# A minibinder against a phosphotyrosine protein phosphatase I domain

The target was a phosphotyrosine protein phosphatase I domain-containing protein from Bacteroidota.

Target sequence: MKKILLISERNSCRSQMAEGWLRYYGKGSLEVHSAGIIPTTLDPHAAYAMSQEIIDISGYKSKGIGQFLDQEFDYILVLCDNIGDKLAAFKGKPQIYEFPFPDVASMNLSGEEKSKAYAQLRDELENFCFDFVHQKIKALI

Starting sequence of the 64-residue binder: MDRRRRAILRFFRAFAVFFEDHGGPIDGSLYRAYRRYRRSGSEESYDELLRAMLRALRDFLRRR

The two are predicted to dock like this:
Amino acid sequence: MKKILLISERNSCRSQMAEGWLRYYGKGSLEVHSAGIIPTTLDPHAAYAMSQEIIDISGYKSKGIGQFLDQEFDYILVLCDNIGDKLAAFKGKPQIYEFPFPDVASMNLSGEEKSKAYAQLRDELENFCFDFVHQKIKALI
Amino acid sequence: MDRRRRAILRFFRAFAVFFEDHGGPIDGSLYRAYRRYRRSGSEESYDELLRAMLRALRDFLRRR
Repeated sequence: MKKILLISERNSCRSQMAEGWLRYYGKGSLEVHSAGIIPTTLDPHAAYAMSQEIIDISGYKSKGIGQFLDQEFDYILVLCDNIGDKLAAFKGKPQIYEFPFPDVASMNLSGEEKSKAYAQLRDELENFCFDFVHQKIKALI
Repeated sequence: MDRRRRAILRFFRAFAVFFEDHGGPIDGSLYRAYRRYRRSGSEESYDELLRAMLRALRDFLRRR
């Protein structure tokens, strides 16, 4: 079983959606956690977008990266920009992958445009997580 | 991405989950066919993906 930490800015949307997808596609092969640099709370628009794909993340909690510093991870996936030196404090030698995704909550979208942006992010994260599981965990190339 | 390609890709992912739950991981050639179809959406890549899925299903049904 591989242990994965997903990091985004707030652990409200990107890393929560990705946690849902990795738990779904990775099932018993992965132990998945997510965290934020400055944690807030689960974004209800993210939860709604995931529910349209029948993935329930409504009970997920936003957590700070600080609570994970005493753990060793096999993989750390950084989904936001500007992580800086914040990864240096993690124990062990995790494989670090940086794949920034758009911060859709900060785009000041409304109505249908907002719903489409969250759905697009959900689908892009699905593709990313499916590929991660099959390329890195199952070693298919 | 058009609706047909999206629907086929979602069907493939459900197919992969089913096989992984019941018979073990999909193989590399099937995964590569999926990625090629996801990228291009061409009829050639669709036919390749379909043949790979049918081969995987046939092999699954022959297991003992």

The site centered on the target's helical stretch from R122 to K138, together with Y24, Y25 and E53 in other helices and K27, L140 and I141 in loops. It offered aromatic surface alongside both acidic and basic side chains, and the three-helix binder faced it with helices 1 and 2 and the loop between them.

All structures and binding effects described here came from computation, and none is an experimental result. Each variant was built on the best design so far, called the baseline, and compared with it.

## Helix 2 and the neighboring helix 3

The first variant combined A16S, R32L and R35E in the binder and was predicted to be harmful. Positions 16 and 32 still rested on the target's F130 and I141. E35 formed a hydrogen bond to the target's Q135, which the arginine had only grazed. An acid near the target's D131 may have been unfavorable, but no single change could be blamed.

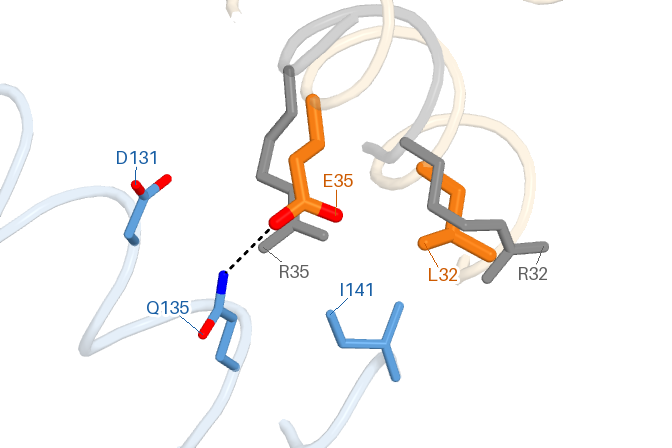
R35E and R32L with the target's D131, Q135 and I141, showing old side chains in gray, new ones in orange and target residues in blue. Throughout, dashed lines are the polar contacts of just the one model drawn; the description keeps to bonds found in a majority of the models.

R38P was predicted to be very harmful. The arginine had lain against the target's N127 and formed a salt bridge with its D131, whereas proline made no lasting contact. Proline also lacks the backbone NH that a helix uses for hydrogen bonding, so distortion of helix 2 may have added to the loss.

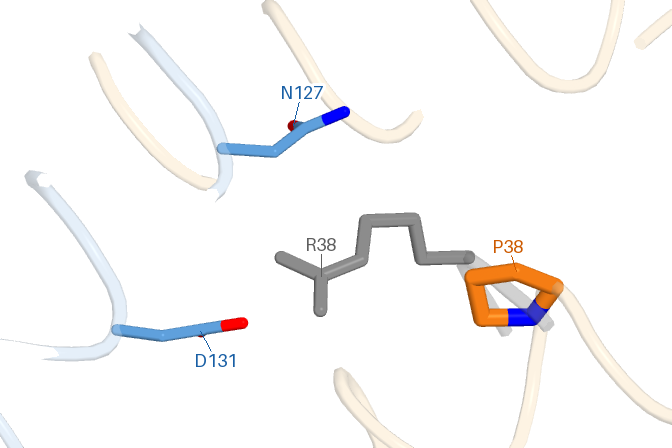
R38P beside the target's N127 and D131.

L54E, in helix 3, was predicted to be helpful and entered the baseline. Neither leucine nor glutamate had a steady contact with the target, so the interface did not explain the gain. An acid might have suited this arginine-rich binder by offsetting some of its positive charge.

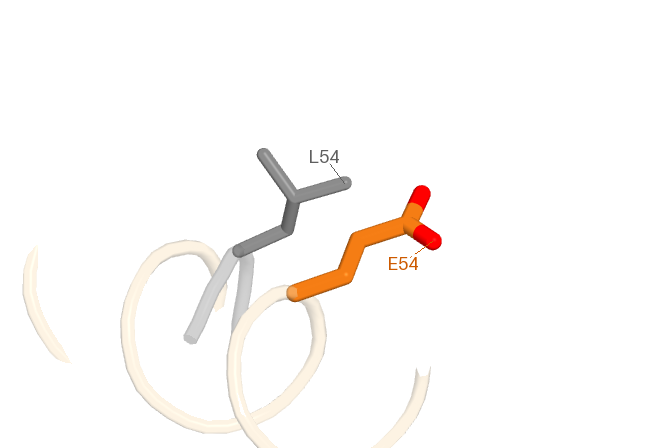
L54E, with no target residue close enough to be drawn.

## The charged rim and the connecting loop

For R10M, the prediction was strongly harmful. The helix 1 arginine had formed salt bridges with the target's E53 and D123, although it also sat near the like charge of R122. Methionine settled against the target's I54 instead and the pose shifted, taking the binder's R13 off the target's E126, N127 and F130. That rearrangement may have cost more than the missing charge itself.

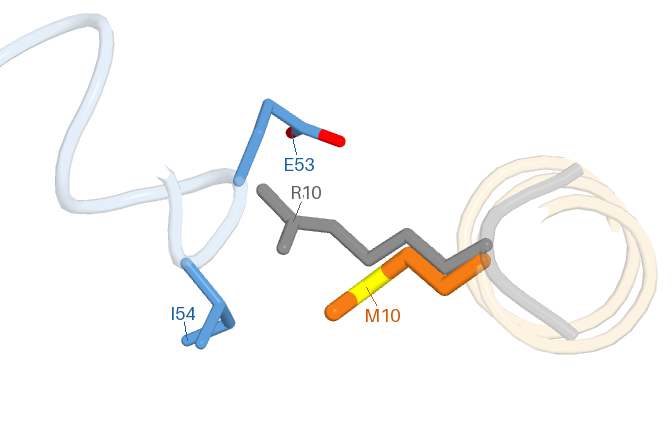
R10M near the target's E53 and I54, with the old binder laid onto the new pose.

R38L was also predicted to be very harmful. Leucine only brushed the target's D131, replacing neither the salt bridge nor the packing on N127. Since leucine is comfortable in helices, the result suggested that position 38 needed arginine's reach and charge as well as a sound backbone.

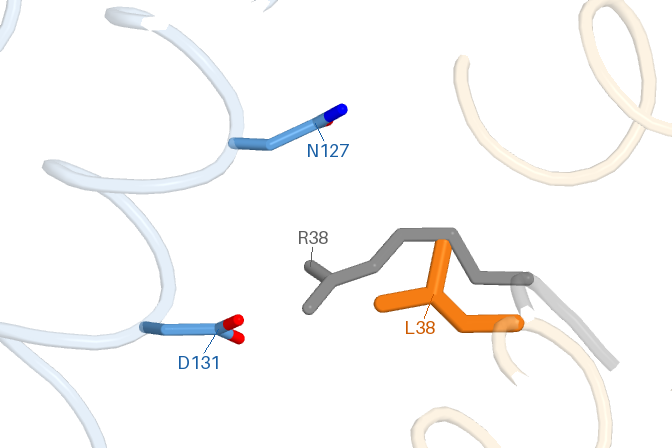
R38L beside the target's N127 and D131.

D21V came out as harmful in the prediction. The aspartate in helix 1 had paired with the target's K27, while valine found no stable partner. Losing that salt bridge was the likeliest cause, though valine's modest tendency to form helices may have contributed.

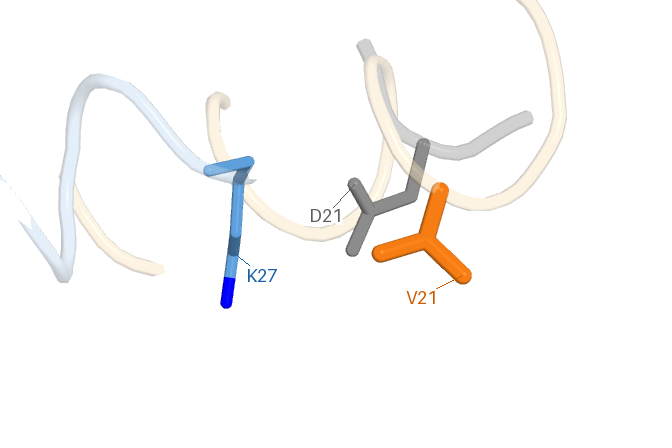
D21V opposite the target's K27.

The loop change G24A was predicted to be helpful and was carried forward. Neither residue held a contact with the target. The binder's E20 even lost its hydrogen bond to the target's H134 and its packing on K138, and the binder's I26 left the target's L140. The contacts thus offered no explanation, although alanine may have steadied the loop by restricting its backbone.

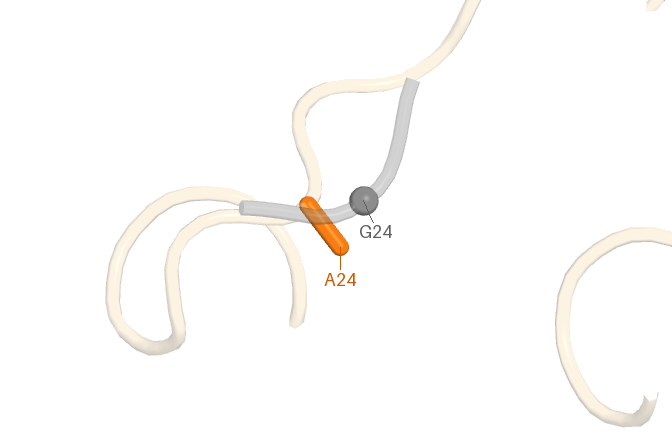
G24A, with no target residue within drawing range.

## Around the target's F130 and C-terminus

R13E was predicted to be severely harmful, and no reliable binding pose emerged. From helix 1, the arginine had packed against the target's Y25, E126 and F130, formed a salt bridge with E126 and hydrogen-bonded to N127. Glutamate is shorter and would face E126 with a like charge, probably spoiling packing and electrostatics together.

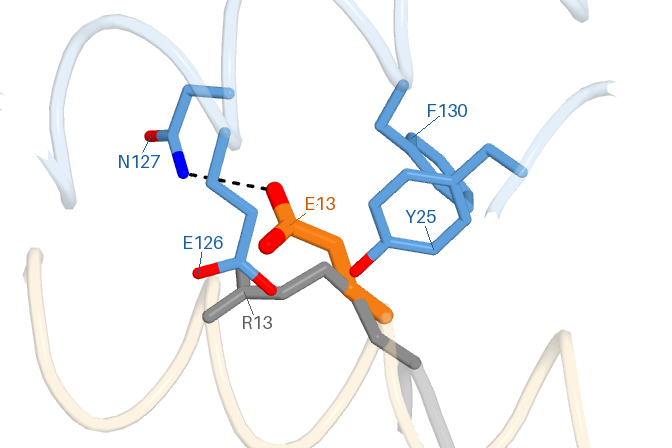
R13E with the target's Y25, E126, N127 and F130.

R32A was predicted to be harmless, with no real gain, so the baseline kept its arginine. That side chain had leaned on the target's terminal I141 and hydrogen-bonded to its backbone. Alanine did neither, which implied that these peripheral contacts were worth little.

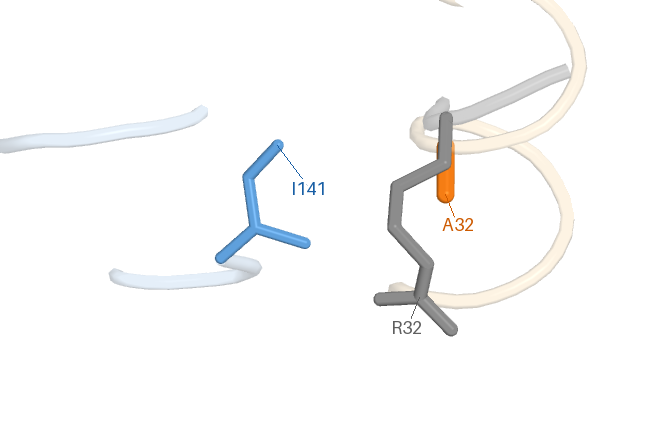
R32A next to the target's I141.

With F12N, the predicted effect was very harmful, and the binder could not be placed with confidence. The phenylalanine in helix 1 had packed against the target's F130. Small, polar asparagine could hardly reproduce a meeting of aromatic rings, and it may also have supported the binder's fold less well.

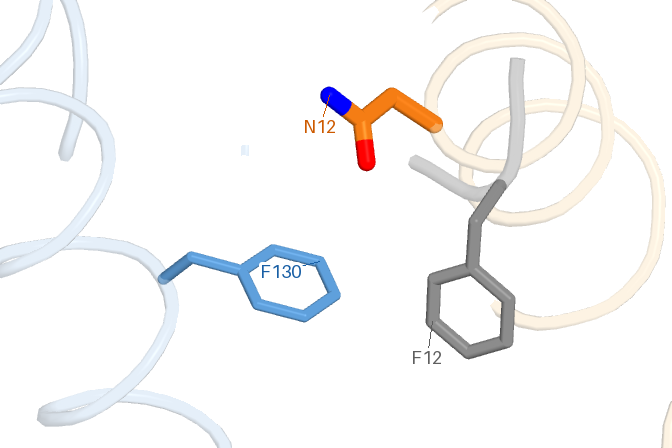
F12N near the target's F130, with the variant laid onto the earlier pose.

The combination of R10E, R13E and D27S was likewise predicted to be highly harmful and gave no trustworthy pose. Acids replaced the arginines that had paired with the target's E53 and E126, while the loop residue D27 had only skimmed the target's L140. R13E alone had already been enough to lose the pose, so little could be learned about its companions.

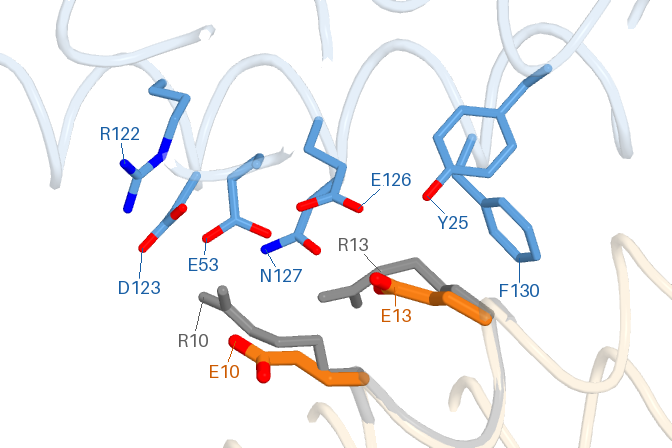
R13E and R10E near target residues including Y25, E53, E126 and F130, with the variant laid onto the earlier pose.

R35N was predicted to be harmful. The arginine had made only glancing contact with the target's D131 and Q135, and asparagine was similarly tentative with Q135 and I141. Such faint contacts explained little, but a positive charge near D131 or arginine's greater preference for helices could have mattered.

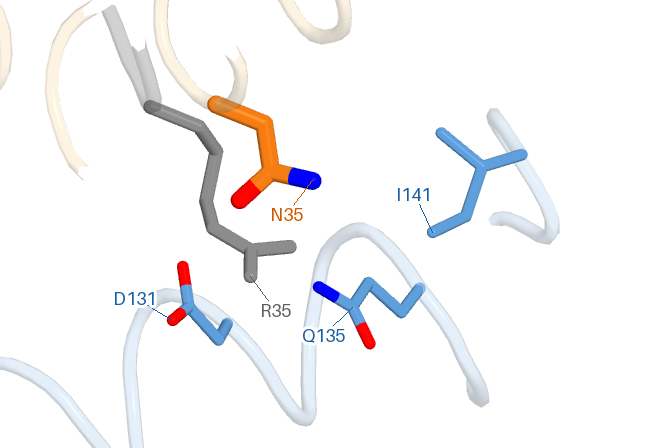
R35N among the target's D131, Q135 and I141.

## The aromatic center and its flanks

Together, F12W, R13Y and R32Y were predicted to be very harmful. Despite its size, W12 did not maintain contact with the target's F130. Y13 packed on the target's Y25, F130 and H134 but lost the polar links to E126 and N127, and Y32 scarcely reached I141. Extra aromatic surface apparently did not replace the original fit, though the changes were not separated.

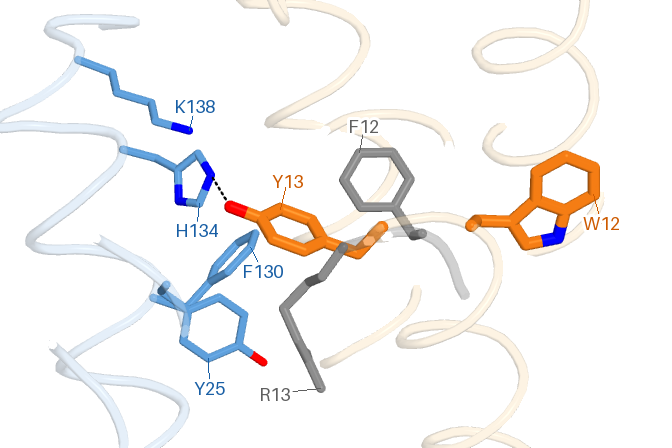
R13Y and F12W with the target's Y25, F130, H134 and K138, the old binder being laid onto the new pose.

A variant carrying D27N, Y31F and R35A was predicted to be strongly harmful. In helix 2, F31 retained the tyrosine's packing on the target's F130, D131, H134, Q135 and L140 and added I141. Without the hydroxyl, however, it could not hydrogen-bond to D131 or Q135. A35 lost touch with the target, and position 27 still only skimmed L140. The missing hydrogen bonds were a plausible cause, but replacing R35 had already been costly on its own.

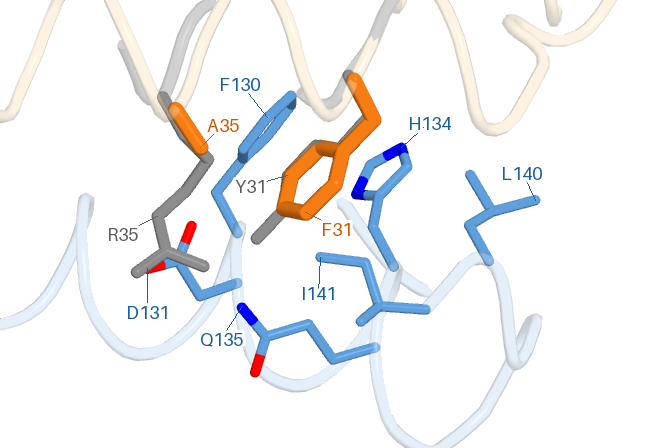
Y31F and R35A facing the target's F130, D131, H134, Q135, L140 and I141.

F19L, R32L and L50M were jointly predicted to be helpful, and all three passed into the baseline. L32 kept a nonpolar contact with the target's I141 while giving up the backbone hydrogen bond. Nearby, the binder's Y31 gained packing on that same residue, and its R35 on the target's D131. Positions 19 and 50 had no sustained target contact before or after, so they may have acted through the fold. No single change could be credited.

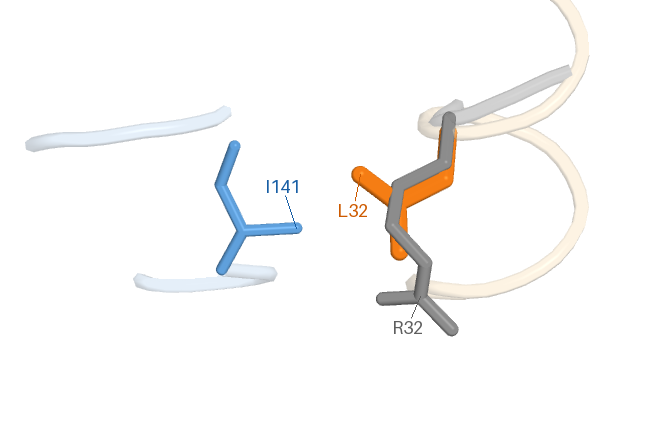
R32L beside the target's I141.

## Along helix 1 and across to helix 2

The set of R10S, V17L and L32R was predicted to be harmless but no better, and it was not adopted. Serine gave up the salt bridge to the target's E53, while removing a positive charge from beside its R122. Positions 17 and 32 kept their packing on the target's Y24 and Y25 and on I141, respectively, and the binder's R13 gained a hydrogen bond to Y25. R10 therefore seemed replaceable, although the other changes may have compensated.

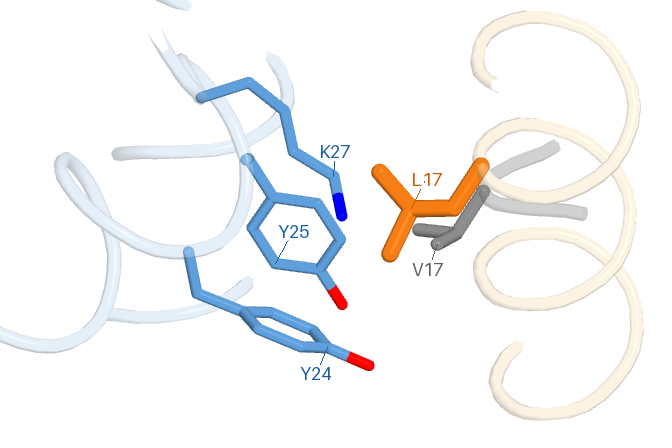
V17L with the target's Y24, Y25 and K27.

E20Y was predicted to be very harmful. The glutamate's salt bridge with the target's K138 gave way to a hydrogen bond with its S29, and the binder's Y31 came off the target's L140. A bulky, neutral ring probably suited this lysine-flanked edge less well than an acid.

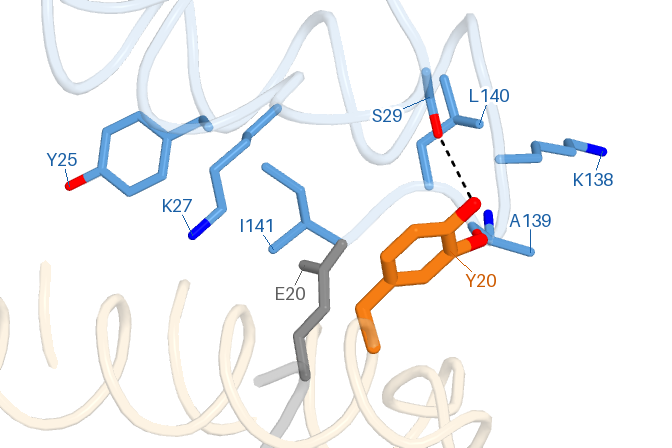
E20Y amid target residues including K27, S29, K138 and L140.

For R13M, G28W and R38S together, the prediction was severely harmful, and the pose moved. M13 preserved packing on the target's Y25, E126 and F130 but lost the salt bridge to E126 and the hydrogen bond to N127. S38 let go of the target's N127 and D131, and W28, like the glycine before it, hardly met L140. The loss of both arginines fitted the earlier results, though the tryptophan's share remained unknown.

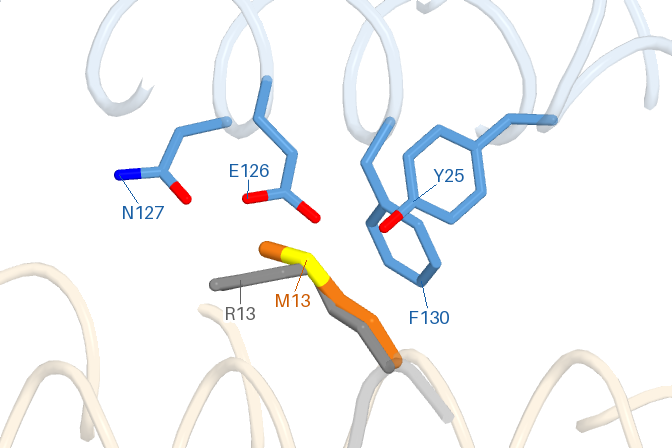
R13M with the target's Y25, E126, N127 and F130.

## The interface as a whole

The best design carried F19L, G24A, R32L, L50M and L54E. It was predicted to be far better than the start, with a confidently modelled interface, even though only position 32 among these touched the target steadily.

Final sequence: MDRRRRAILRFFRAFAVFLEDHGAPIDGSLYLAYRRYRRSGSEESYDELMRAMERALRDFLRRR

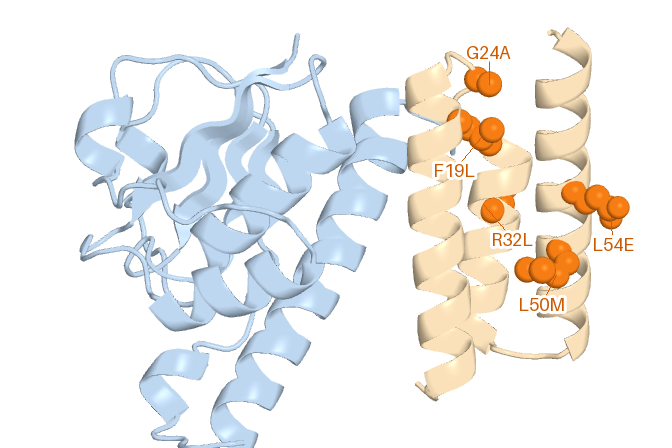
The final complex, with the target in pale blue, the binder in pale orange and side chains that differ from the start as orange spheres.

The predictions favored a nonpolar center ringed by complementary charges. The binder's F12, A16, Y31 and Y34 covered the target's F130, and V17 met its Y24 and Y25. Phenylalanine was preferred at position 12 and, less certainly, a hydrogen-bonding tyrosine at 31. Arginines at 13 and 38 answered the target's E126 and D131, and another was favored at 35. Acids at 20 and 21 matched the target's K138 and K27. Position 32 was tolerant, and position 10 appeared to accept serine but not methionine.

The predictions weighed against reversing or removing the charges at 13, 20, 21, 35 and 38, placing proline at 38, or trading well-fitted residues for larger rings. With those contacts preserved, they favored refining the loop and other positions that did not touch the target.